A tryptophan sits in an exposed loop of this target, offering a broad aromatic face to any protein that docks nearby. The target is a 4-fold beta flower domain-containing protein from Nitrobacteraceae, and the binder is a nanobody, a small single-domain antibody that usually grips its partner through three variable loops, CDR1, CDR2 and CDR3. Every structure and every binding outcome below is a model's computed estimate, plausible perhaps, but not a laboratory measurement.

Target sequence: MEIVRTWGGKYFGWIEEGGLFSRDGRHVGEFRKENVFSENGHYLGELREGRLITNEIKRETHSSVGFWPNHQEGAGPTPIPGDEAARDLPEGYIDFAV

Starting nanobody sequence: QVQLQESGGGLVQPGGSLRLSCAASGLTFSNFVMSWYRQAPGKERELVATTNFSTGKTQYADSVKGRFTISRDNAKNTVSLQMNSLKPEDTAVYYCNLLLYFRGFGDEYWGQGTQVTVSS

This is the structural model for those sequences.
């Protein structure tokens, strides 16, 4: 498992076999290249420099096929990873908030 | 680079069987998932069956469970879908899909599709 934070530095969860899992172990997305899509195929955001971030234009223009969630409640890292410093948002992006 | 070659579609009567096959070539990594999706006219593409080539885990749509069987040949990077007890509602274009993972990134590849028609 590979832990992942939002652009704002908050611990979000982890990546496993291309799935994005929240800290609660919910299977919230699947990666298609750097982009992550919801179970219904809606763009949620992307990996950029190792963190999750959301492109405002892609949110309106990108979709994919759905997937079947495989929730992994209780499977997260121990101890729970800490937060890190926020980064300045690039133009056209907002922080990841799934 | 990565290419998918599908085969096995056709016309069949209700209650009949077909076997789809999809071979992947050009792979440079071993961590991937192959799936079958289908799309009927006027409907969204839906996931039918999936198999993880690393773990061997398989999953099926409820509408095909017990009738369809996905299998894999890891040596040939080939996935097959045995479709039994076919119904008119199984009529669709069936697509092979490959997700290739590394470092949290997923590269997705699609076949051209193969038509399955179930009609009396």
């Amino acid at each position: 498992m590979e832990i992942v934070r939002t652009w704002g530095g908050k611990y979000f969860g982890w990546i496993e076999e291309g799935g994005l899992f929240s800290r609660d172990g919910r299977h919230v997305g699947e990666f298609r290249k750097e982009n992550v899509f919801s179970e219904n195929g809606h763009y949620l955001g992307e990996l950029r420099e190792g963190r999750l971030i959301t492109n405002e234009i892609k949110r309106e223009t990108h979709s994919s096929v759905g997937f079947w969630p495989n929730h992994q409640e209780g499977a997260g890292p121990t101890p729970i990873p800490g937060d890190e410093a926020a980064r300045d948002l690039p133009e056209g992006y907002i922080d990841f908030a799934v | 680079q990565v290419q998918l070659q599908e085969s096995g579609g056709g016309l069949v009567q209700p209650g009949g069987s077909l076997r789809l096959s999809c071979a992947a070539s050009g792979l440079t990594f071993s961590n991937f998932v192959m799936s079958w999706y289908r799309q009927a006219p006027g409907k969204e593409r839906e996931l039918v069956a999936t198999t993880n080539f690393s773990t061997g885990k398989t999953q099926y749509a409820d509408s095909v469970k017990g009738r369809f069987t996905i299998s894999r040949d890891n040596a040939k990077n080939t996935v097959s879908l045995q479709m039994n007890s076919l119904k008119p509602e199984d009529t669709a274009v069936y697509y092979c899909n490959l997700l290739l993972y590394f470092r949290g990134f997923g590269d997705e590849y699609w076949g051209q599709g193969t038509q399955v028609t179930v009609s009396s």

Residues are counted sequentially along each chain. The tryptophan is the target's Trp68. In the starting model the binder covers it with Leu47 and Ala61 from the framework and Gln59 from CDR2, while framework residues Tyr37, Arg45 and Trp110 rest on the target's Val65. CDR3 reaches a more charged region, where the target shows acidic Glu17 and Glu30 close to basic Arg32 and Lys33. There the binder's Glu108 forms a salt bridge with Arg32, and its Tyr101 hydrogen-bonds to Glu30.

Each mutant starts from the working design, the best predicted binder so far. Its mutations are kept only if the prediction improves.

## Mutant 1: G104W with E108N

Think of G104W with E108N as a severe downgrade to predicted binding. In the working design, Gly104 in CDR3 only grazes the target's Ile15, Phe31, Lys33 and Leu47, while Glu108 pairs with Arg32. With Trp104 and Asn108 the model finds no binding pose it trusts, so there are no new contacts to read. Asparagine carries no charge to offer Arg32, which may contribute, but the pair cannot be separated. The working design stays as it was.

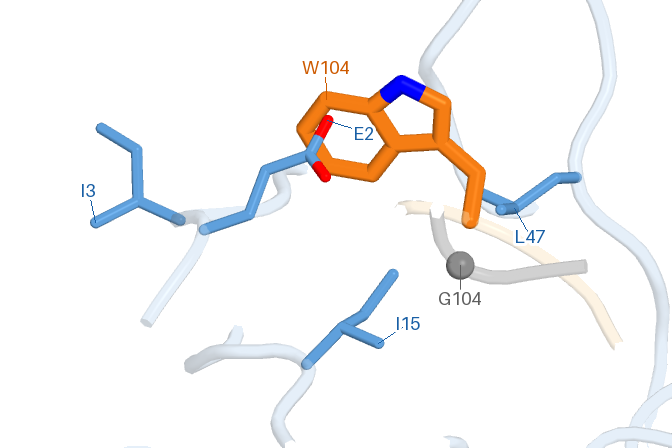
G104W in close-up, with the old side chain in gray, the new one in orange and the target's Glu2, Ile3, Ile15 and Leu47 in blue, laid onto the earlier design's pose. In every panel, a dashed line is a polar contact in that particular model; the discussion ignores those that don't recur across predictions.

## Mutant 2: G106P with E108F

According to the prediction, the G106P and E108F variant binds the target far worse than the working design. Gly106, also in CDR3, begins with a backbone-to-backbone hydrogen bond to the target's Lys33, and Glu108 again holds Arg32. Once both are replaced, the modelled complex has no dependable arrangement. Phenylalanine is uncharged and cannot replace the salt bridge to Arg32, a likely part of the problem, though proline's share is unknown. Neither mutation is kept.

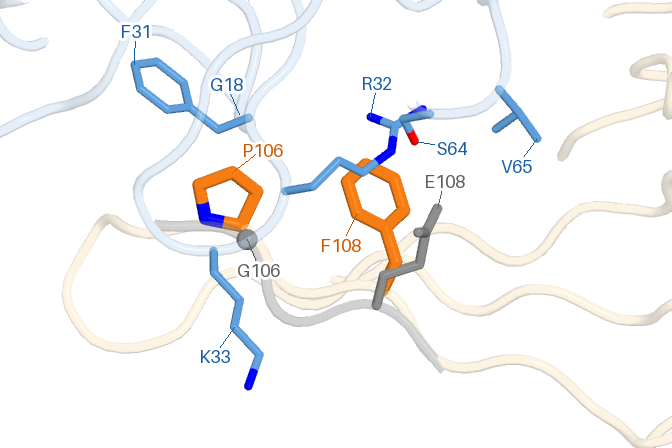
G106P and E108F laid onto the earlier design's pose, with the target's Gly18, Phe31, Arg32, Lys33, Ser64 and Val65.

## Mutant 3: Y101K with R103P

Under Y101K with R103P, binding to the target is predicted to be better. Tyr101 in CDR3 lies against the target's Glu17 and Gly18 and hydrogen-bonds to Glu30. Lys101 still lies against Glu17 and now forms a salt bridge with Glu30. Position 103 makes only slight contact, with Glu2 before and with Glu2, Ile15 and Gly18 after. Nearby, the backbone of the binder's Phe102 gains a hydrogen bond to that of Gly18, while Leu99 loses its contact with Arg32. A positive lysine plausibly suits this acidic patch, but the gain belongs to the pair. Both mutations enter the working design.

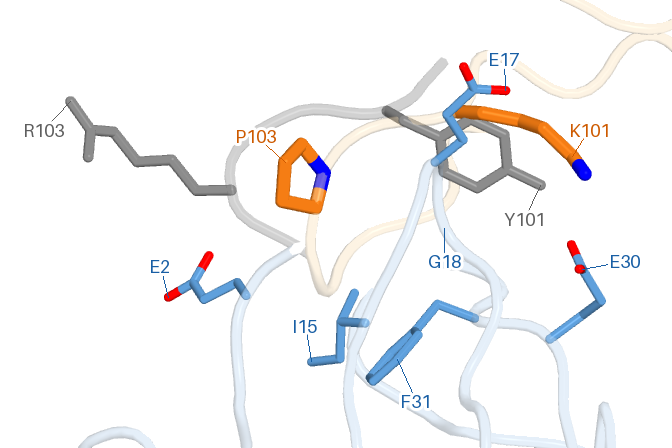
Y101K and R103P beside the target's Glu2, Ile15, Glu17, Gly18, Glu30 and Phe31.

## Mutant 4: N31Q with F105V

Relative to the working design, N31Q with F105V makes the binder a much poorer predicted binder of the target. Asn31 in CDR1 starts with only a light touch on Glu17, whereas Phe105 in CDR3 lies against Lys33 and Glu34. The model cannot place the double mutant reliably. Valine is smaller than phenylalanine and has no aromatic ring, so lost contact area at 105 is a reasonable suspect, though glutamine's effect remains untested on its own. Both positions revert.

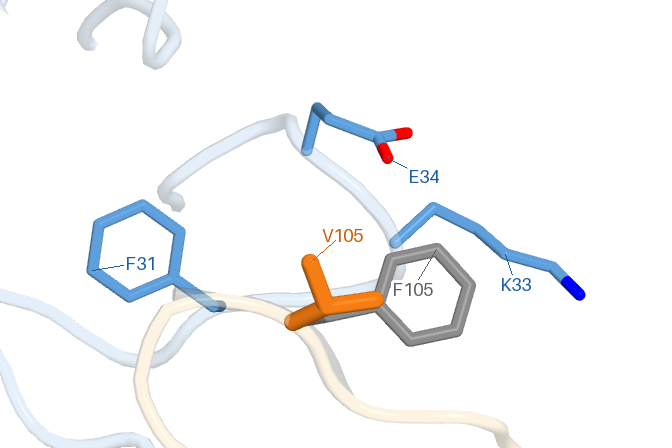
F105V beside the target's Phe31, Lys33 and Glu34.

## Mutant 5: P103R with F105L

As for P103R with F105L, the binder ends up binding far worse, by the model's estimate. P103R restores the starting arginine at a position where proline merely brushes Glu2, Ile15 and Gly18. F105L replaces the aromatic ring that rests on Lys33 and Glu34 with a smaller, branched side chain. No trustworthy pose emerges, so the model shows no replacement contacts. The smaller side chain at 105 may matter, but this pair cannot prove it. Pro103 and Phe105 stay.

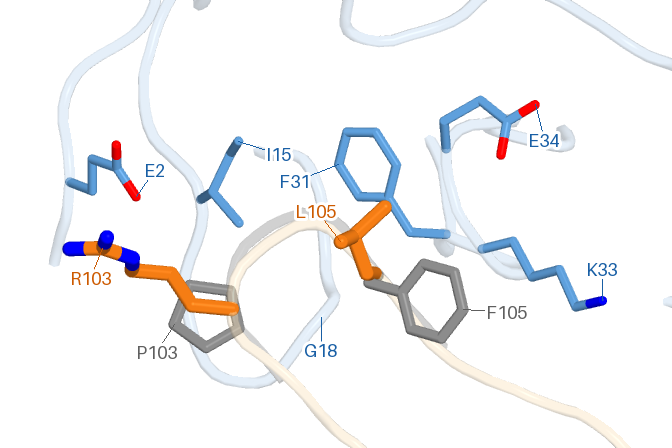
P103R and F105L beside the target's Glu2, Ile15, Gly18, Phe31, Lys33 and Glu34.

## Mutant 6: Q59Y with F105K

Think of Q59Y with F105K as a large downgrade to binding, as predicted. Gln59 in CDR2 lies against Trp68, and Phe105 against Lys33 and Glu34, so the two mutations touch opposite ends of the interface. The model again fails to settle on a pose. Lysine at 105 gives up the aromatic surface and brings a positive charge near the target's own Lys33, which could be unfavorable. The effect of Tyr59 cannot be read separately. The working design is unchanged.

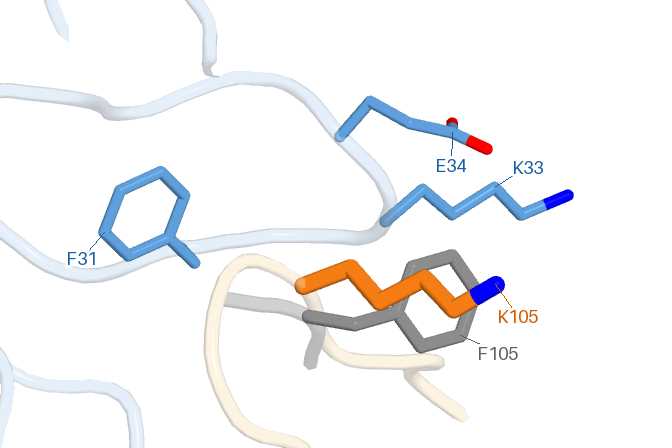
F105K beside the target's Phe31, Lys33 and Glu34.

## Mutant 7: T50D

According to the prediction, the T50D variant binds the target better than the working design. Position 50 lies in CDR2, where Thr50 rests against Trp68. Asp50 does the same, and no other contact is reported as gained or lost. The mutation exchanges a neutral polar side chain for a negative one, but the contacts do not show why that helps. As a single mutation, though, T50D can claim the predicted gain for itself. It joins the working design.

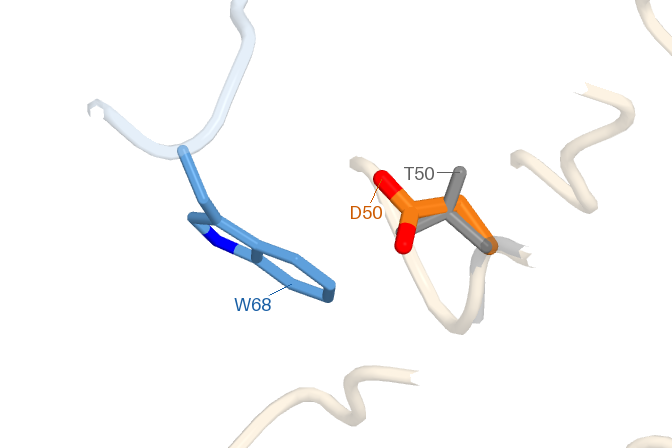
T50D beside the target's Trp68.

## Mutant 8: F105L

Under F105L alone, binding to the target is predicted to be far worse. Phe105 loses its broad contact with Lys33 and Glu34, and Leu105 makes only a faint one with Lys33. Two polar contacts appear elsewhere: Asn31 hydrogen-bonds to Glu17, and the side chain of Lys101 hydrogen-bonds to Glu17's backbone. They do not rescue the prediction. Leucine is nonpolar too, so the likelier loss is the size and aromatic character of phenylalanine. Phe105 is retained.

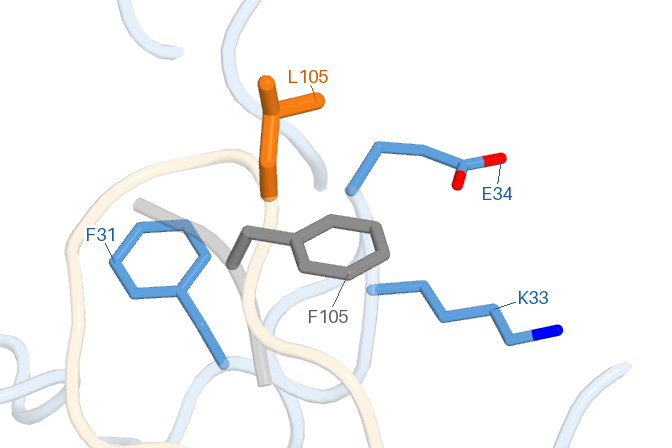
F105L beside the target's Phe31, Lys33 and Glu34.

## Mutant 9: K101F

Relative to the working design, K101F makes the binder a poorer predicted binder of the target. Lys101 lies against Glu17 and forms a salt bridge with Glu30. Phe101 keeps the contact with Glu17 but loses the salt bridge, since it has no charge. That loss is the probable reason for the decline, and it shows that contact with Glu17 alone does not make the two side chains equivalent. Lys101 remains in the working design.

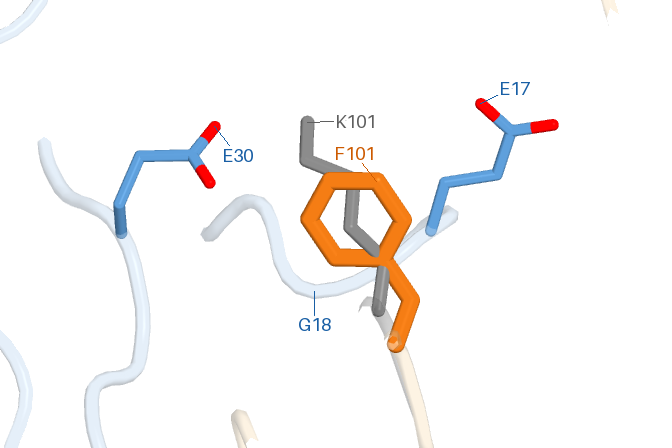
K101F beside the target's Glu17, Gly18 and Glu30.

## Mutant 10: N31K with G104T

As for N31K with G104T, the binder ends up binding far better in the prediction. Asn31 only grazes Glu17, whereas Lys31 forms a salt bridge with it. Thr104 makes no steady contact with the target, and Gly104 made only a faint one. The surroundings shift as well: Phe105 leaves Lys33 and Glu34 for Ile15 and Glu17, and Leu99 now touches Glu30. Opposite charges at Lys31 and Glu17 offer a plausible reason, but the pair shares the credit. Both mutations are carried forward.

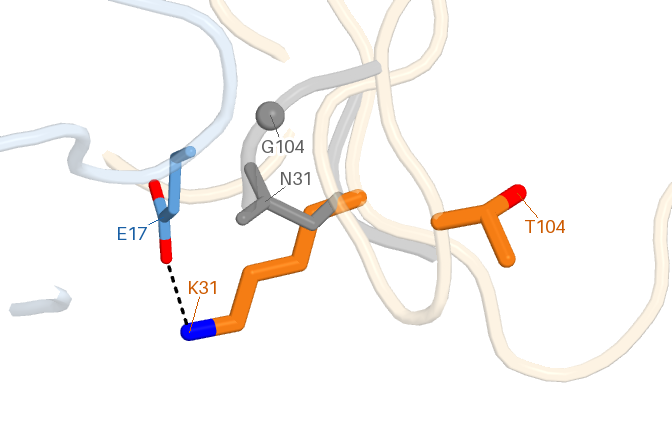
N31K and G104T beside the target's Glu17, with the old binder laid onto the new pose.

## Mutant 11: E108R

Think of E108R as a major downgrade to predicted binding. Glu108 lies against Arg32 and forms a salt bridge with it. Arg108 gives up both contacts and rests on Val65 instead, while the binder's Arg45 loses its own place on Val65. Leu99 also loses Glu30 and Arg32, and a new hydrogen bond from Lys101's side chain to the backbone of Glu17 does not compensate. Two positive side chains would repel, which probably explains the change. Glu108 stays.

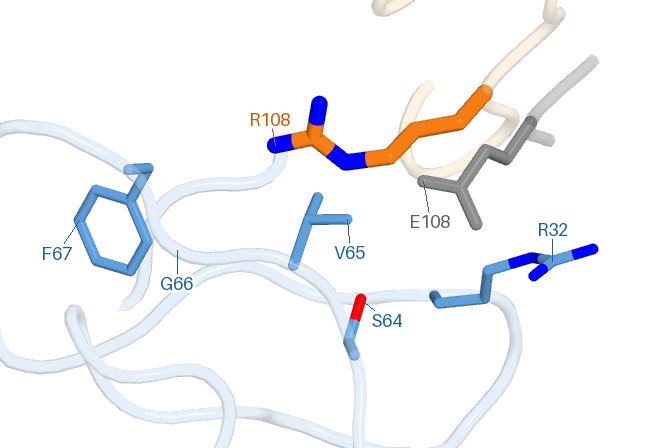
E108R beside the target's Arg32, Ser64, Val65, Gly66 and Phe67.

## Mutant 12: K31N with L100D

According to the prediction, the K31N and L100D variant binds the target far worse than the working design. At 31, the salt bridge with Glu17 gives way to a hydrogen bond from asparagine. Position 100 in CDR3 has no steady target contact with either side chain. Phe105 moves off Ile15 and Glu17 and back onto Lys33, and Leu99 loses Glu30. Losing the positive charge opposite Glu17 is a sensible explanation, but L100D could also contribute. Lys31 and Leu100 are kept.

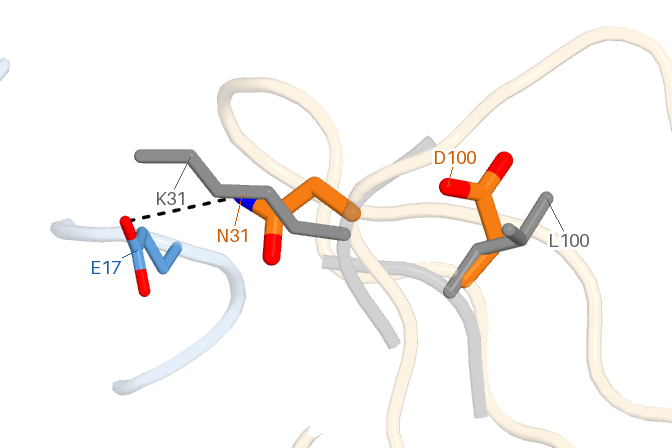
K31N and L100D beside the target's Glu17.

## Mutant 13: F105M

Under F105M, binding to the target is predicted to be worse. In the working design Phe105 now touches Ile15, Glu17, Gly18 and Phe31; Met105 rests on Lys33 instead. Leu99 loses its contact with Glu30. New hydrogen bonds link Lys101's side chain to the backbone of Glu17 and Phe102's backbone to that of Gly18, and Thr104 reaches Glu2. Methionine is flexible and nonpolar but has no aromatic ring, which may be why it does not hold the same surface. Phe105 stays.

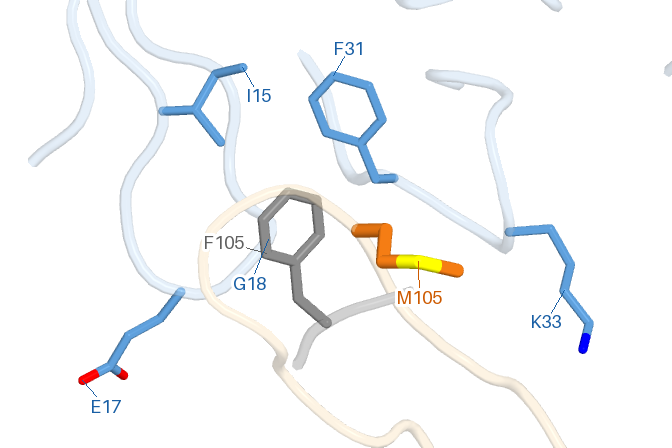
F105M beside the target's Ile15, Glu17, Gly18, Phe31 and Lys33.

## Mutant 14: Q59Y with L99E

Relative to the working design, Q59Y with L99E makes the binder a far poorer predicted binder of the target. Gln59 lies against Trp68, and Leu99 in CDR3 touches both Glu30 and Arg32. After the change the model offers no reliable pose. Glutamate at 99 would bring a negative charge near the target's Glu30, a possible source of repulsion, although nearby Arg32 could attract it. The two mutations remain entangled, and neither is adopted.

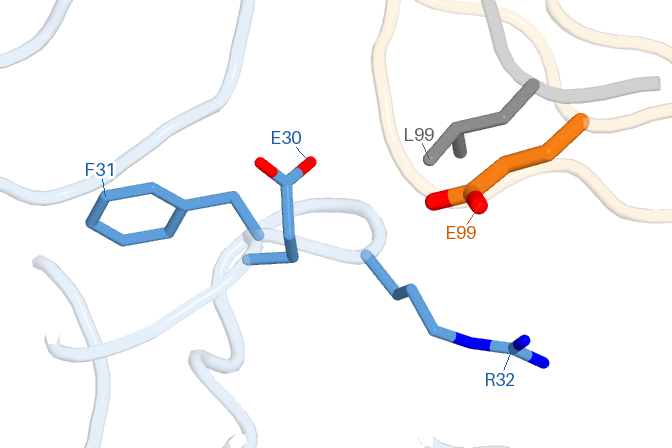
L99E beside the target's Glu30, Phe31 and Arg32.

## Mutant 15: D50N with F105Q

As for D50N with F105Q, the binder ends up binding worse, according to the model. Asn50 keeps the contact with Trp68. Gln105, however, only skims Gly18, Phe31 and Lys33 where Phe105 had a fuller hold, and Leu99 loses both Glu30 and Arg32. Lys101 and Phe102 gain hydrogen bonds to the backbone of Glu17 and Gly18, and Thr104 reaches Glu2, without recovering the loss. Glutamine's polar, non-aromatic side chain is a likely weakness, though D50N may share the blame. The working design keeps Asp50 and Phe105.

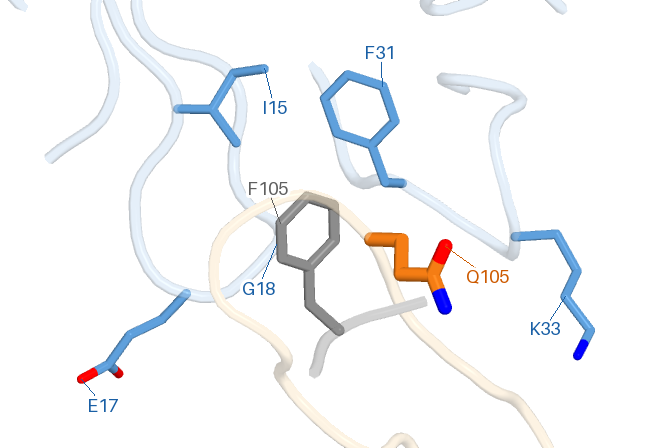
F105Q beside the target's Ile15, Glu17, Gly18, Phe31 and Lys33.

## Mutant 16: L99F with E108D

Think of L99F with E108D as a steep downgrade to binding in the model. Phe99 still touches Arg32 but no longer Glu30. Asp108 keeps both the contact and the salt bridge with Arg32. Elsewhere, Phe105 leaves Ile15 and Glu17, and the binder's Leu47 leaves Phe67, while Lys101, Phe102 and Pro103 gain hydrogen bonds. Phenylalanine's larger size may disturb the neighboring contacts, but the pair does not show which mutation is responsible. Leu99 and Glu108 are retained.

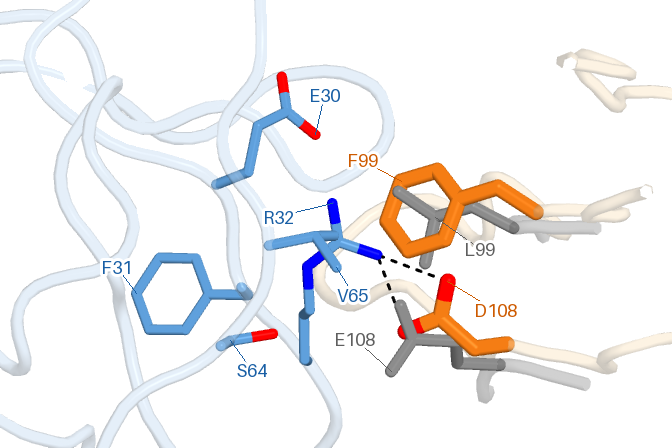
L99F and E108D beside the target's Glu30, Phe31, Arg32, Ser64 and Val65.

## Mutant 17: F105R with G106D

According to the prediction, the F105R and G106D variant binds the target far worse than the working design. Arg105 has only faint contact with Gly18, Phe31 and Lys33. Asp106 touches Gly18 and keeps the backbone hydrogen bond to Lys33, adding one to Phe31, but its negative charge lies close to Glu30. The binder's Asp107 also loses its salt bridge with Lys33. Like charges at Asp106 and Glu30 plausibly hurt, alongside the loss of Phe105. Neither mutation is kept.

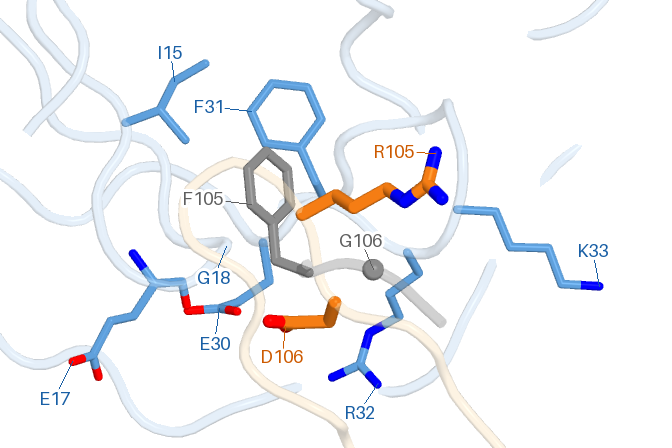
F105R and G106D beside the target's Ile15, Glu17, Gly18, Glu30, Phe31, Arg32 and Lys33.

## Mutant 18: D50N with E108D

Under D50N with E108D, binding to the target is predicted to be far worse. Asn50 rests on Trp68 just as Asp50 does. Asp108 keeps the salt bridge with Arg32 but loses the broader contact that Glu108 makes, and Leu99 loses Glu30. Aspartate has the same charge as glutamate on a shorter side chain, so reach may matter here as well as charge. The shared test leaves that uncertain. Both positions revert.

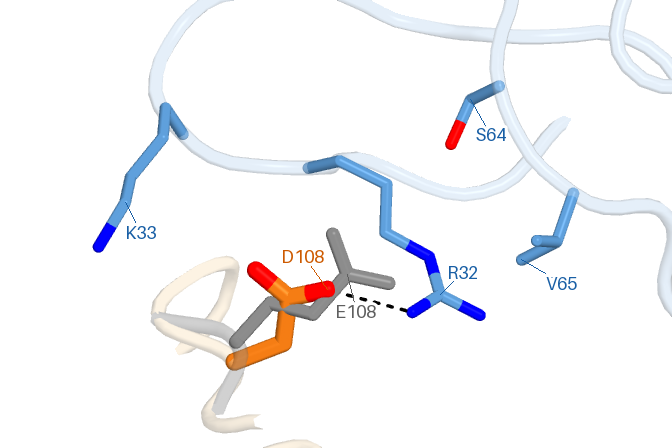
E108D beside the target's Arg32, Lys33, Ser64 and Val65.

## Mutant 19: L99G with F105H

Relative to the working design, L99G with F105H makes the binder a much poorer predicted binder of the target. Leu99 touches Glu30 and Arg32, and Phe105 covers Ile15, Glu17, Gly18 and Phe31. With both replaced, the model has no pose it can support. Glycine has no side chain to fill Leu99's place, and histidine, though aromatic, is smaller and more polar than phenylalanine. Reduced nonpolar contact is a fair inference, with no way to divide it between them. The working design stands.

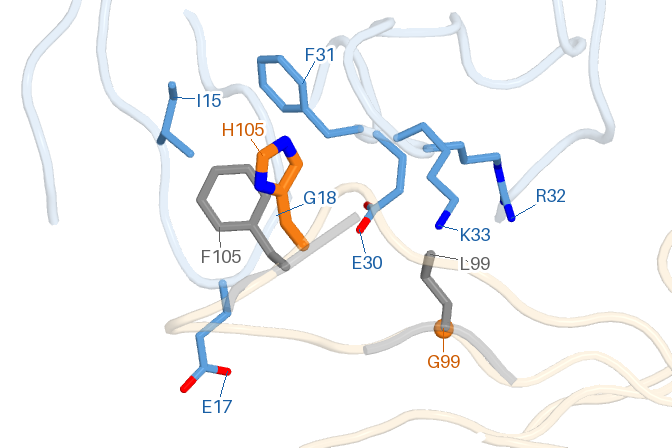
L99G and F105H laid onto the earlier design's pose, beside the target's Ile15, Glu17, Gly18, Glu30, Phe31, Arg32 and Lys33.

## The final design and what this target wants

The best predicted binder is the one reached with N31K and G104T, which also carries Y101K, R103P and T50D. It is predicted to bind far better than the starting nanobody.

Final nanobody sequence: QVQLQESGGGLVQPGGSLRLSCAASGLTFSKFVMSWYRQAPGKERELVADTNFSTGKTQYADSVKGRFTISRDNAKNTVSLQMNSLKPEDTAVYYCNLLLKFPTFGDEYWGQGTQVTVSS

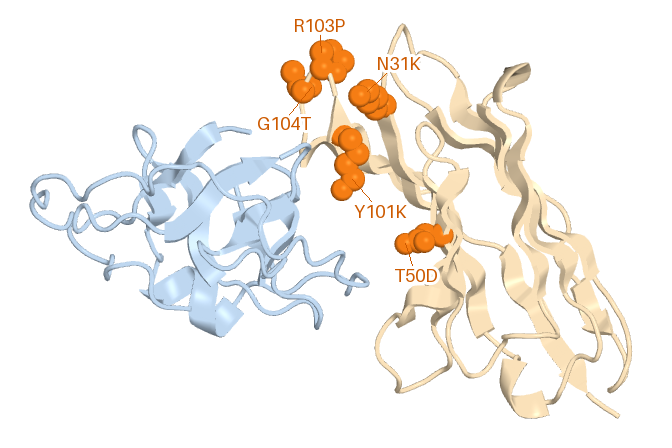
The whole final complex, with the target in pale blue, the binder in pale orange and the side chains that differ from the start as orange spheres.

The predictions favor a binder that matches the target's charges. Positive side chains suit its acidic patch: Lys101 pairs with Glu30, and replacing it with phenylalanine alone is predicted to weaken binding. Lys31 pairs with Glu17, though it was only ever tested alongside other mutations. Opposite Arg32, position 108 favors glutamate. Arginine there fares far worse by itself, and asparagine, phenylalanine and aspartate also fare far worse, but only in pairs.

Position 105 favors phenylalanine, a large, nonpolar aromatic. Leucine and methionine each lower the prediction on their own, and valine, lysine, glutamine, arginine and histidine do so in company. Leucine at 99 and glycine at 106 also look worth keeping, with less certainty, because their replacements were never tested alone.

Near Trp68, Asp50 is predicted to improve on Thr50, for reasons the contacts leave open. Gln59 is best left in place, since tyrosine appears only in failing pairs. The framework contacts with Val65, Phe67 and Trp68 persist in the final model, but no mutation tests them directly. The benefits of Pro103 and Thr104 are likewise unresolved.

What to avoid, on these predictions, is a positive charge facing Arg32, a small or polar side chain in place of Phe105, and probably a negative charge beside Glu30. New hydrogen bonds elsewhere are no guarantee of recovery: several mutants gain them and are still predicted to bind worse.